# Editing a minibinder against the repressor CzrA

The starting design was an 81-residue helical minibinder set against CzrA, a bacterial transcriptional repressor of the helix-turn-helix type.

Target sequence: MKKEECCDHTNEVERVKKDIVCDETLYDVAELFKAFADTTRIKIISVLKDDELCVGAISELVNVSQSAVSHQLRALRNAKIVKSRREGKQIYYLLDDEHIKKIFDMGLEHIVKG

Starting design: GIEEALEVIRELAEQGLVDEAVDVVFKAYPQADTTEDALAAFEFFRELAEEGYFDPEEAADHQWVIDDNIEALREVIEEQQ

Backbone model:
């Protein structure tokens, strides 16, 4: 037997240790990806990619009820994926920052292998 | 009208149907004759939720969106005065 433990991995371990992201940050990254792991939320992110939209517009584009959109927007806000902006009596929703768009675009590119 | 929408919201609340009640609120909003009527629909939903007509966790899912709309409508009404 032996050998799977004959590998001297000390140099690799030391090299990796210098660059390890702390557990708290990794937990936050995992929470971010959990928020993406839903078909309805991904559809909402996709329609907000380049636009600011009210609940009614999102509902129409994604083809789910406005209550379903409202529910998903809470999850997306808690994950810091979307934010809101008021204009008169209307509330518009938009992606929180450009990193969210990049994450979605990279995921899409990976799937379609463009 | 708004009175009919409020009656439907109450009936749905008596059955604990939170998502359906929220849908009626959002449907009533663009059809409201006044900003005050639109506000009344959102405030009525929140009042019913506070009075315990809905499961608290389910009602909380909508709180952010409902509260945002209430605040926006109230600010418009204040500006009209």
């Amino acid at each position: 037997m032996k050998k799977e433990e004959c590998c001297d991995h000390t140099n690799e371990v030391e090299r990796v240790k210098k660059d390890i992201v702390c557990d708290e940050t990794l937990y936050d990254v995992a929470e971010l990806f959990k928020a993406f792991a839903d078909t309805t939320r991904i559809k909402i992110i996709s329609v907000l990619k380049d636009d600011e939209l009210c609940v009614g517009a999102i509902s129409e584009l994604v083809n789910v009820s406005q209550s379903a959109v409202s529910h998903q927007l809470r999850a997306l806000r808690n994950a810091k994926i979307v934010k809101s902006r008021r204009e008169g009596k209307q509330i518009y929703y938009l992606l929180d920052d450009e990193h969210i768009k990049k994450i979605f675009d990279m995921g899409l590119e990976h799937i379609v292998k463009g | 009208g708004i009175e009919e929408a409020l009656e439907v919201i109450r009936e749905l609340a008596e059955q604990g149907l939170v998502d359906e009640a929220v849908d009626v609120v959002f449907k009533a909003y663009p059809q409201a004759d006044t900003t005050e009527d639109a506000l009344a629909a959102f405030e009525f939903f929140r009042e019913l939720a506070e009075e315990g007509y809905f499961d608290p966790e389910e009602a909380a899912d909508h709180q952010w969106v409902i509260d945002d709309n209430i605040e926006a409508l109230r600010e418009v009404i204040e500006e009209q005065q």

All structures and binding outcomes here were predicted by computer, and none was measured.

The binder met the target with two helices. From helix 2, Asp23 hydrogen-bonded to the backbone of target Gln66 and Ser67, while Phe26 lay against target Val55 and Gln66. Helix 4 ran across the target helix bearing Ser70, His71, Leu73, Arg74 and Arg77, then over the strands and loop carrying target Arg86, Lys89 and Ile91. Each candidate was made from the best design at that point, called the template.

## 1. Y29K and A72I

The candidate carrying Y29K and A72I was predicted to bind more weakly than the starting design. Both new residues kept their predecessors' contacts, but binder Leu73, Glu75 and Val76 lost packing around target Arg86, Gly88 and Lys89, despite gains elsewhere. The bulkier isoleucine may have nudged that end of helix 4 away.

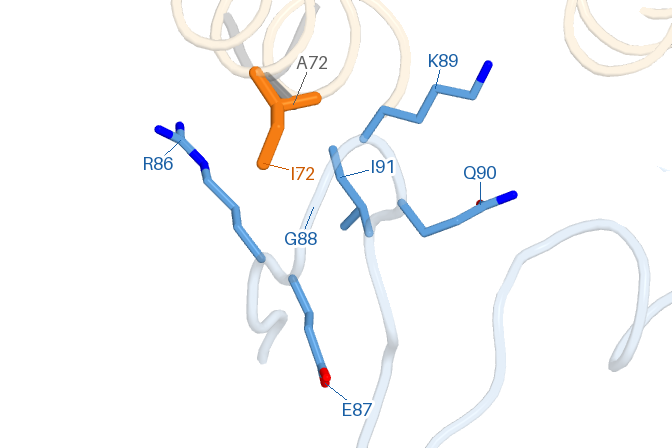
A72I beside target Arg86, Lys89 and Ile91, with the old side chain in gray, the new one in orange and target residues in blue. The close-ups each come from a single predicted structure, whose polar contacts are dashed; some don't hold up in repeat predictions, and the text doesn't count them.

## 2. D23P and W64E

Together, D23P and W64E were predicted to destabilize the complex severely, and no reliable pose emerged. Proline could not reproduce the aspartate's hydrogen bonds to target Gln66 and Ser67 and may have distorted helix 2. The tryptophan's broad contact, from target Leu73 to Tyr93, was removed too, so neither edit could be singled out.

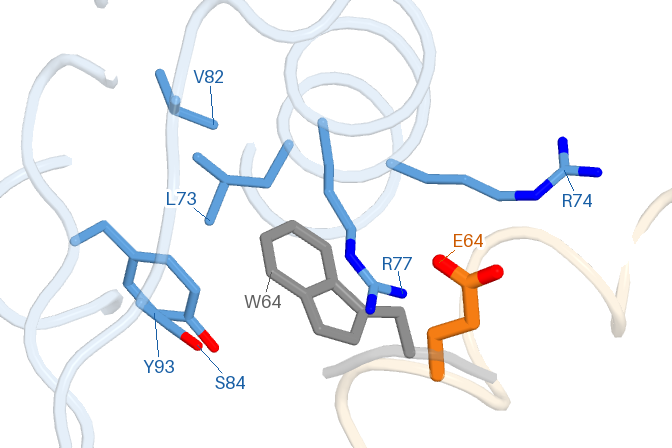
W64E, laid onto the template's pose, with target Leu73, Arg74, Arg77 and Tyr93.

## 3. F26S

With F26S alone, predicted binding was far weaker. The binder's phenyl ring had covered target Val55 and Gln66, and the serine variant could not be placed with confidence. A small polar side chain probably left that patch unfilled.

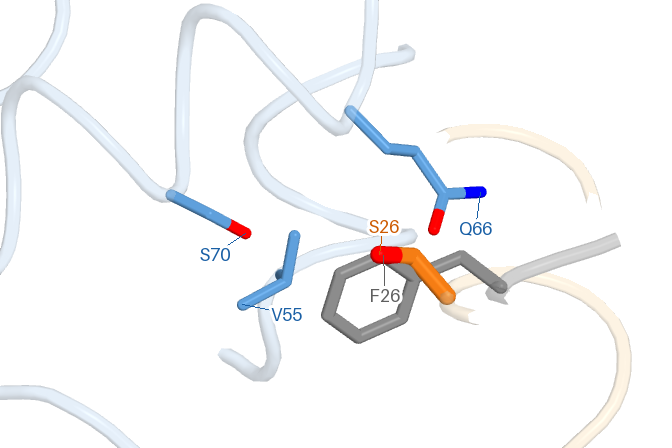
F26S with target Val55, Gln66 and Ser70.

## 4. A60E, W64D and V76E

The combination of A60E, W64D and V76E was predicted to bind more tightly and became the template. Binder Glu60 and Asp64 both formed salt bridges with target Arg74, and Glu76 formed one with target Arg86. The unedited binder residues Asp68 and Glu79 also paired with target Arg77 and Arg86, respectively. Matching this basic surface with acids apparently outweighed the lost tryptophan packing.

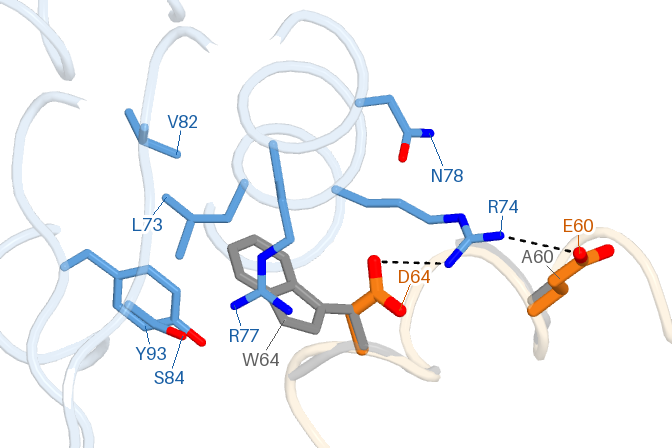
W64D and A60E among target Leu73, Arg74, Arg77 and Tyr93.

## 5. Y29F and V65T

After Y29F and V65T the modelled interaction got stronger, and both edits were kept. Binder residue 29 traded a hydrogen bond to the backbone of target Lys89 for packing against Lys89 and Gln90. Binder Thr65, shaped much like valine, still touched target Ser70 and Leu73 but added a hydrogen bond to the serine. Either edit could have supplied the gain.

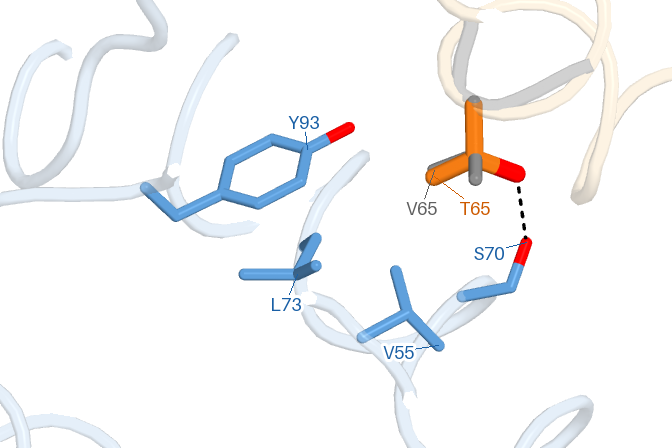
V65T near target Val55, Ser70, Leu73 and Tyr93.

## 6. F26L and A72V

Pairing F26L with A72V gave a candidate that scored far below the template and had no dependable pose. Leucine, though hydrophobic, may have covered target Val55 less well than the ring. Valine added bulk where alanine had fitted against target Arg86 and Ile91, but the larger isoleucine had docked in candidate 1, which cast more suspicion on F26L.

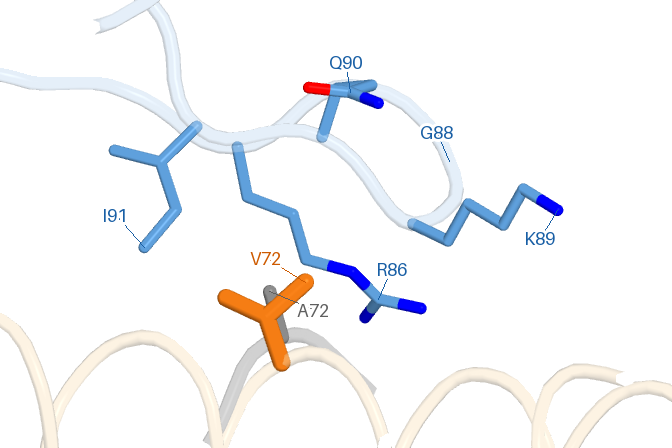
A72V against target Arg86, Lys89 and Ile91.

## 7. T65S and E76R

T65S and E76R made predicted binding much weaker, leaving the binder's placement uncertain. Serine lacked the methyl group that had probably helped threonine rest against target Leu73. Arginine replaced a salt-bridge partner of target Arg86 with a like charge, a plausible source of repulsion.

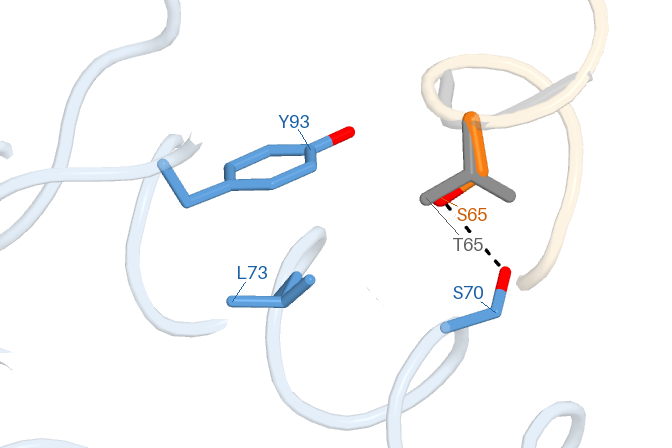
T65S with target Ser70, Leu73 and Tyr93.

## 8. D23S and N69F

The edits D23S and N69F were predicted to destabilize the complex greatly. No trustworthy pose was available to explain why. Serine may have been too short to keep the aspartate's hydrogen bonds to target Ser67, or phenylalanine may have fitted poorly where asparagine had only grazed target Ile91.

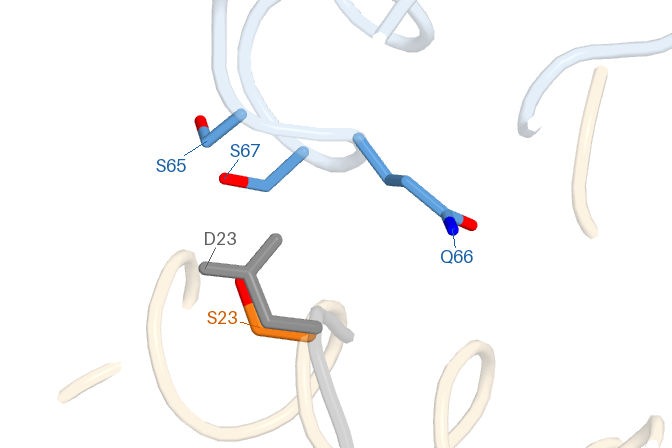
D23S beside target Ser65, Gln66 and Ser67.

## 9. D68S and E79Q

With D68S and E79Q, the modelled interaction got far weaker and no clear binding mode remained. In the template, binder Asp68 had paired with target Arg77, and binder Glu79 with target Arg86. Removing both charges at once probably cost too much attraction to this basic surface.

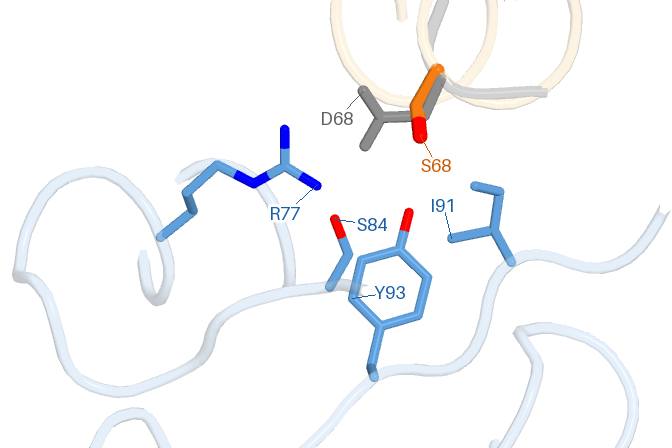
D68S, laid onto the template's pose, near target Arg77, Ser84, Ile91 and Tyr93.

## 10. D61L, Q63E and A72R

A candidate combining D61L, Q63E and A72R scored far below the template and could not be docked convincingly. Leucine could not keep the aspartate's hydrogen bond to target His71, and arginine brought a long cation close to target Arg86. Binder Gln63 had scarcely reached target Arg74, making its replacement the least obvious cause.

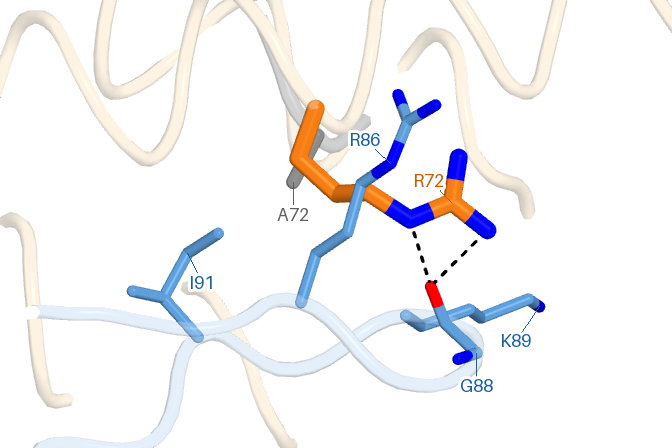
A72R among target Arg86, Gly88, Lys89 and Ile91.

## 11. A72E and E79Q

Predicted binding was much weaker with A72E and E79Q, and the pose was unresolved. Glutamate suited the local charge but may have crowded the alanine's place against target Arg86 and Ile91. As in candidate 9, E79Q also removed a salt bridge to target Arg86, so the cause remained ambiguous.

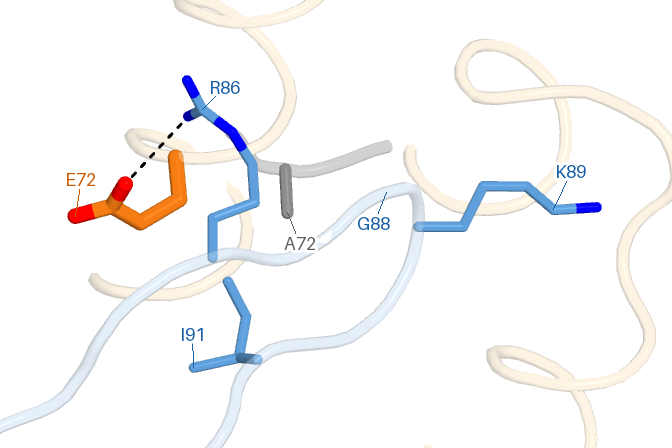
A72E with target Arg86, Gly88, Lys89 and Ile91.

## 12. N69Q

The single edit N69Q was predicted to stabilize the complex and was carried forward. Binder Asn69 had only brushed target Ile91, whereas glutamine hydrogen-bonded to the backbone of target Lys89. One extra methylene apparently brought the amide within reach.

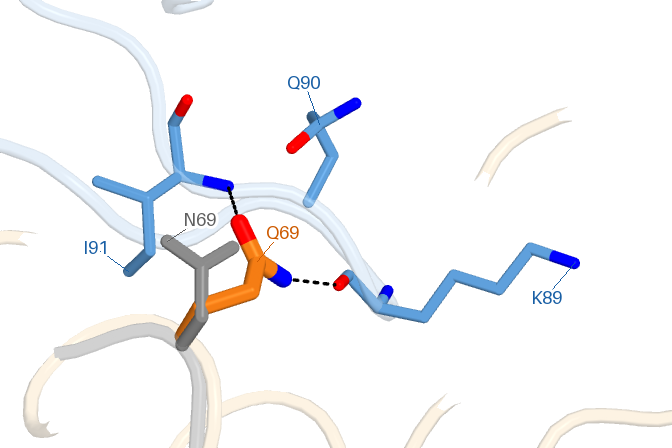
N69Q next to target Lys89, Gln90 and Ile91.

## 13. L73H

The L73H candidate was predicted to bind more weakly. Histidine still lay against target Lys89, but binder Gln69 lost its new hydrogen bond and binder Phe29 lost contact with target Lys89 and Gln90. The polar ring seemed to unsettle its neighbours' hold on this loop, and gains elsewhere did not compensate.

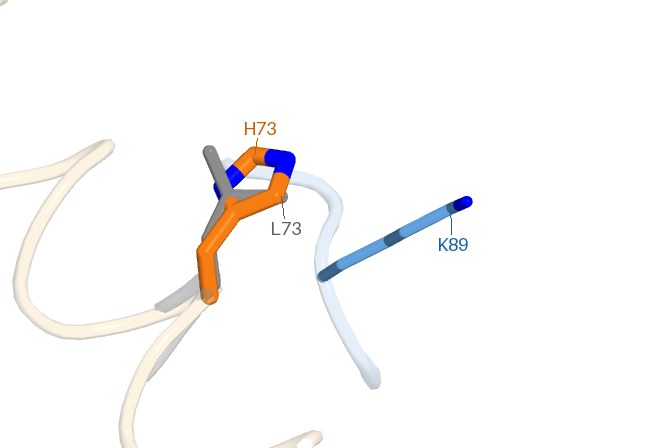
The binder edit L73H beside target Lys89.

## 14. Q69Y and E76V

Q69Y with E76V left predicted binding essentially unchanged, so the template stayed. Tyrosine packed against target Gln90 and Ile91 and hydrogen-bonded to both, while valine kept the contact with target Gly88 and Lys89 but gave up the salt bridge to Arg86. The gains and losses may have cancelled.

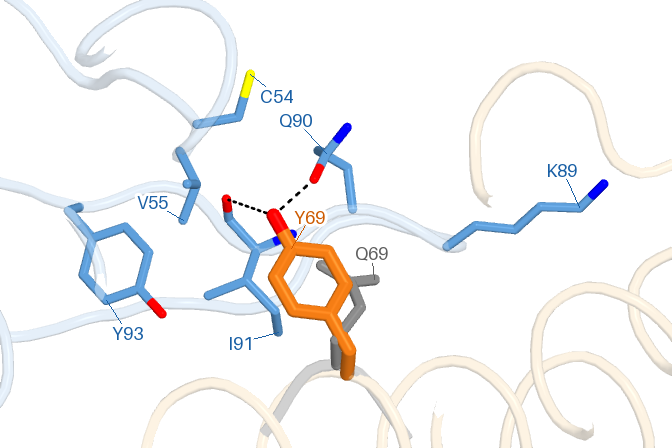
Q69Y among target Val55, Lys89, Gln90 and Ile91.

## 15. F26Q and E60S

Introducing F26Q and E60S weakened the modelled interaction sharply, and no credible pose was found. The binder lost both its ring against target Val55 and a salt bridge to target Arg74. Given candidate 3, losing the ring may have been enough.

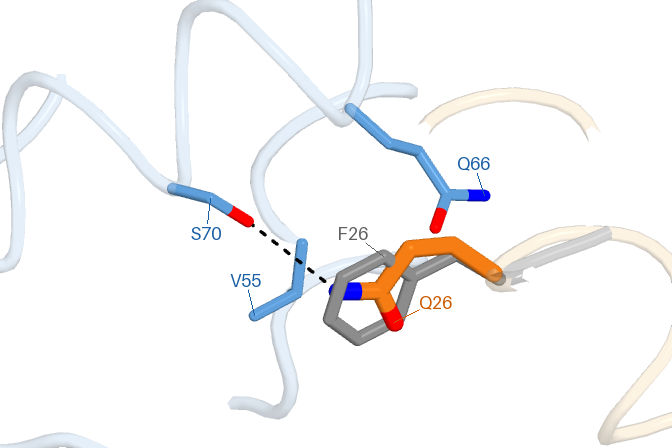
F26Q near target Val55, Gln66 and Ser70.

## 16. H62N

H62N scored below the template. Asparagine hydrogen-bonded to target Ser70 and His71 but lacked the histidine's packing against target Ser67 and Ser70, and binder Asp61 lost its own bond to target His71. The ring's bulk probably mattered alongside its polarity.

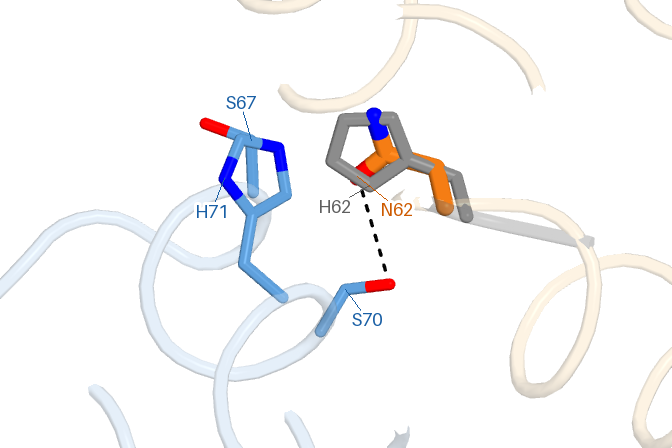
H62N with target Ser67, Ser70 and His71.

## 17. D61N and D68L

With D61N and D68L, predicted binding was stronger, and this candidate became the template. Binder Asn61 preserved the contacts with target His71, while Leu68 packed against target Arg77 and Ile91. Binder Asp64 switched its salt bridge from target Arg74 to Arg77. Each arginine thus kept an acidic partner, which may have let position 68 profit from a nonpolar side chain.

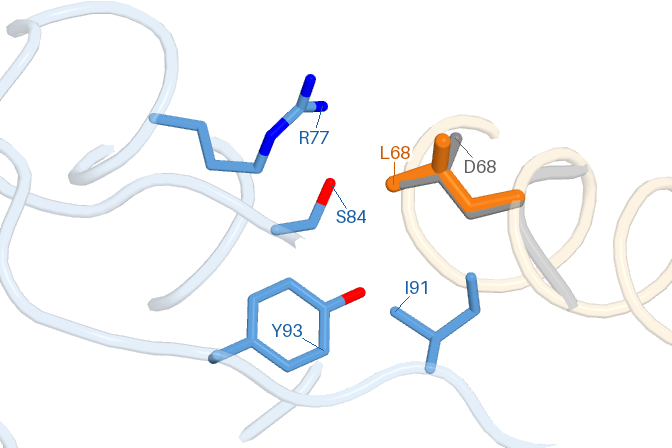
D68L among target Arg77, Ser84, Ile91 and Tyr93.

## 18. K27N and D64W

The candidate with K27N and D64W scored about level with the template and was not adopted. Binder Asn27 gained a hydrogen bond to target Gln66, and tryptophan again spread from target Leu73 to Tyr93. However, target Arg77 lost both its salt bridge and its contact with binder Leu68, suggesting a roughly even trade.

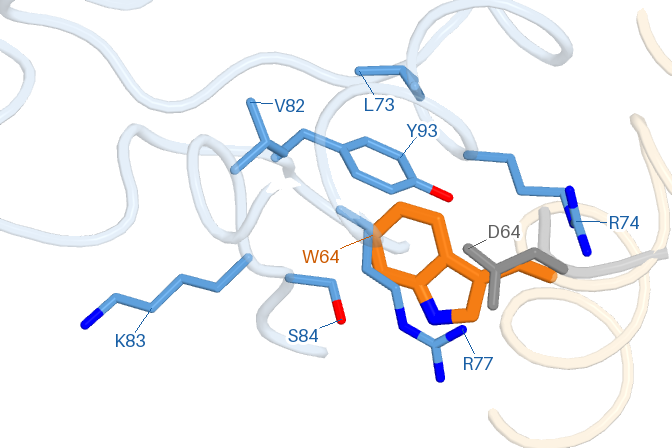
D64W with target Leu73, Arg74, Arg77, Val82 and Tyr93.

## 19. F26T

F26T was predicted to destabilize the complex severely, leaving no well-defined pose. Threonine's short branched side chain presumably could not span target Val55 and Gln66 as the ring had, even with the edits accumulated elsewhere.

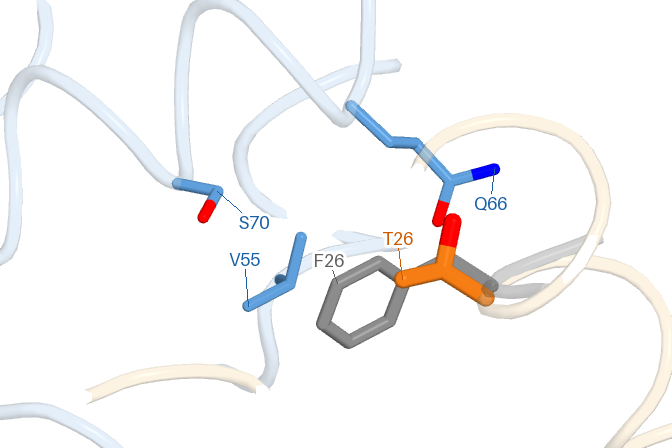
F26T, laid onto the template's pose, beside target Val55, Gln66 and Ser70.

## The final design and what the predictions favored

Candidate 17 was the best overall, carrying Y29F, A60E, D61N, W64D, V65T, D68L, N69Q and V76E. It was predicted to bind far more tightly than the starting design, with a confidently modelled interface.

Final design: GIEEALEVIRELAEQGLVDEAVDVVFKAFPQADTTEDALAAFEFFRELAEEGYFDPEEAENHQDTIDLQIEALREEIEEQQ

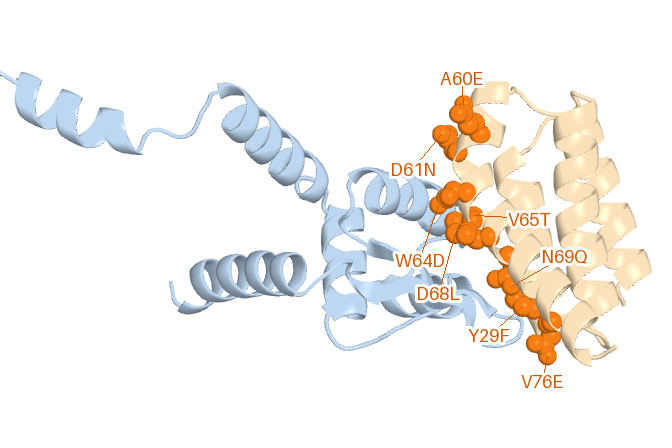
The whole final complex, with the target in pale blue, the binder in pale orange and side chains that differ from the start as orange spheres.

On binder helix 2, the predictions favored Phe26 against target Val55 and Gln66. Every candidate that replaced it fared far worse, including those with no other edit. They also favored Asp23 at the backbone of target Gln66 and Ser67, although it was only changed alongside other residues.

On helix 4, they favored acids at binder positions 60, 64, 76 and 79, facing target Arg74, Arg77 and Arg86, with tryptophan a plausible alternative at 64. Among these charges, the preferred design used binder Asn61, His62 and Thr65 to hydrogen-bond with target His71 and Ser70, and binder Gln69 to reach the target backbone around Lys89. Binder Phe29, Leu68, Ala72 and Leu73 supplied nonpolar packing.

The predictions argued against losing the ring at binder position 26 or 62, or placing histidine at 73. With less certainty, because those edits came in combinations, they also argued against enlarging binder Ala72, putting positive charge near target Arg86, and removing acids without adding contacts in return.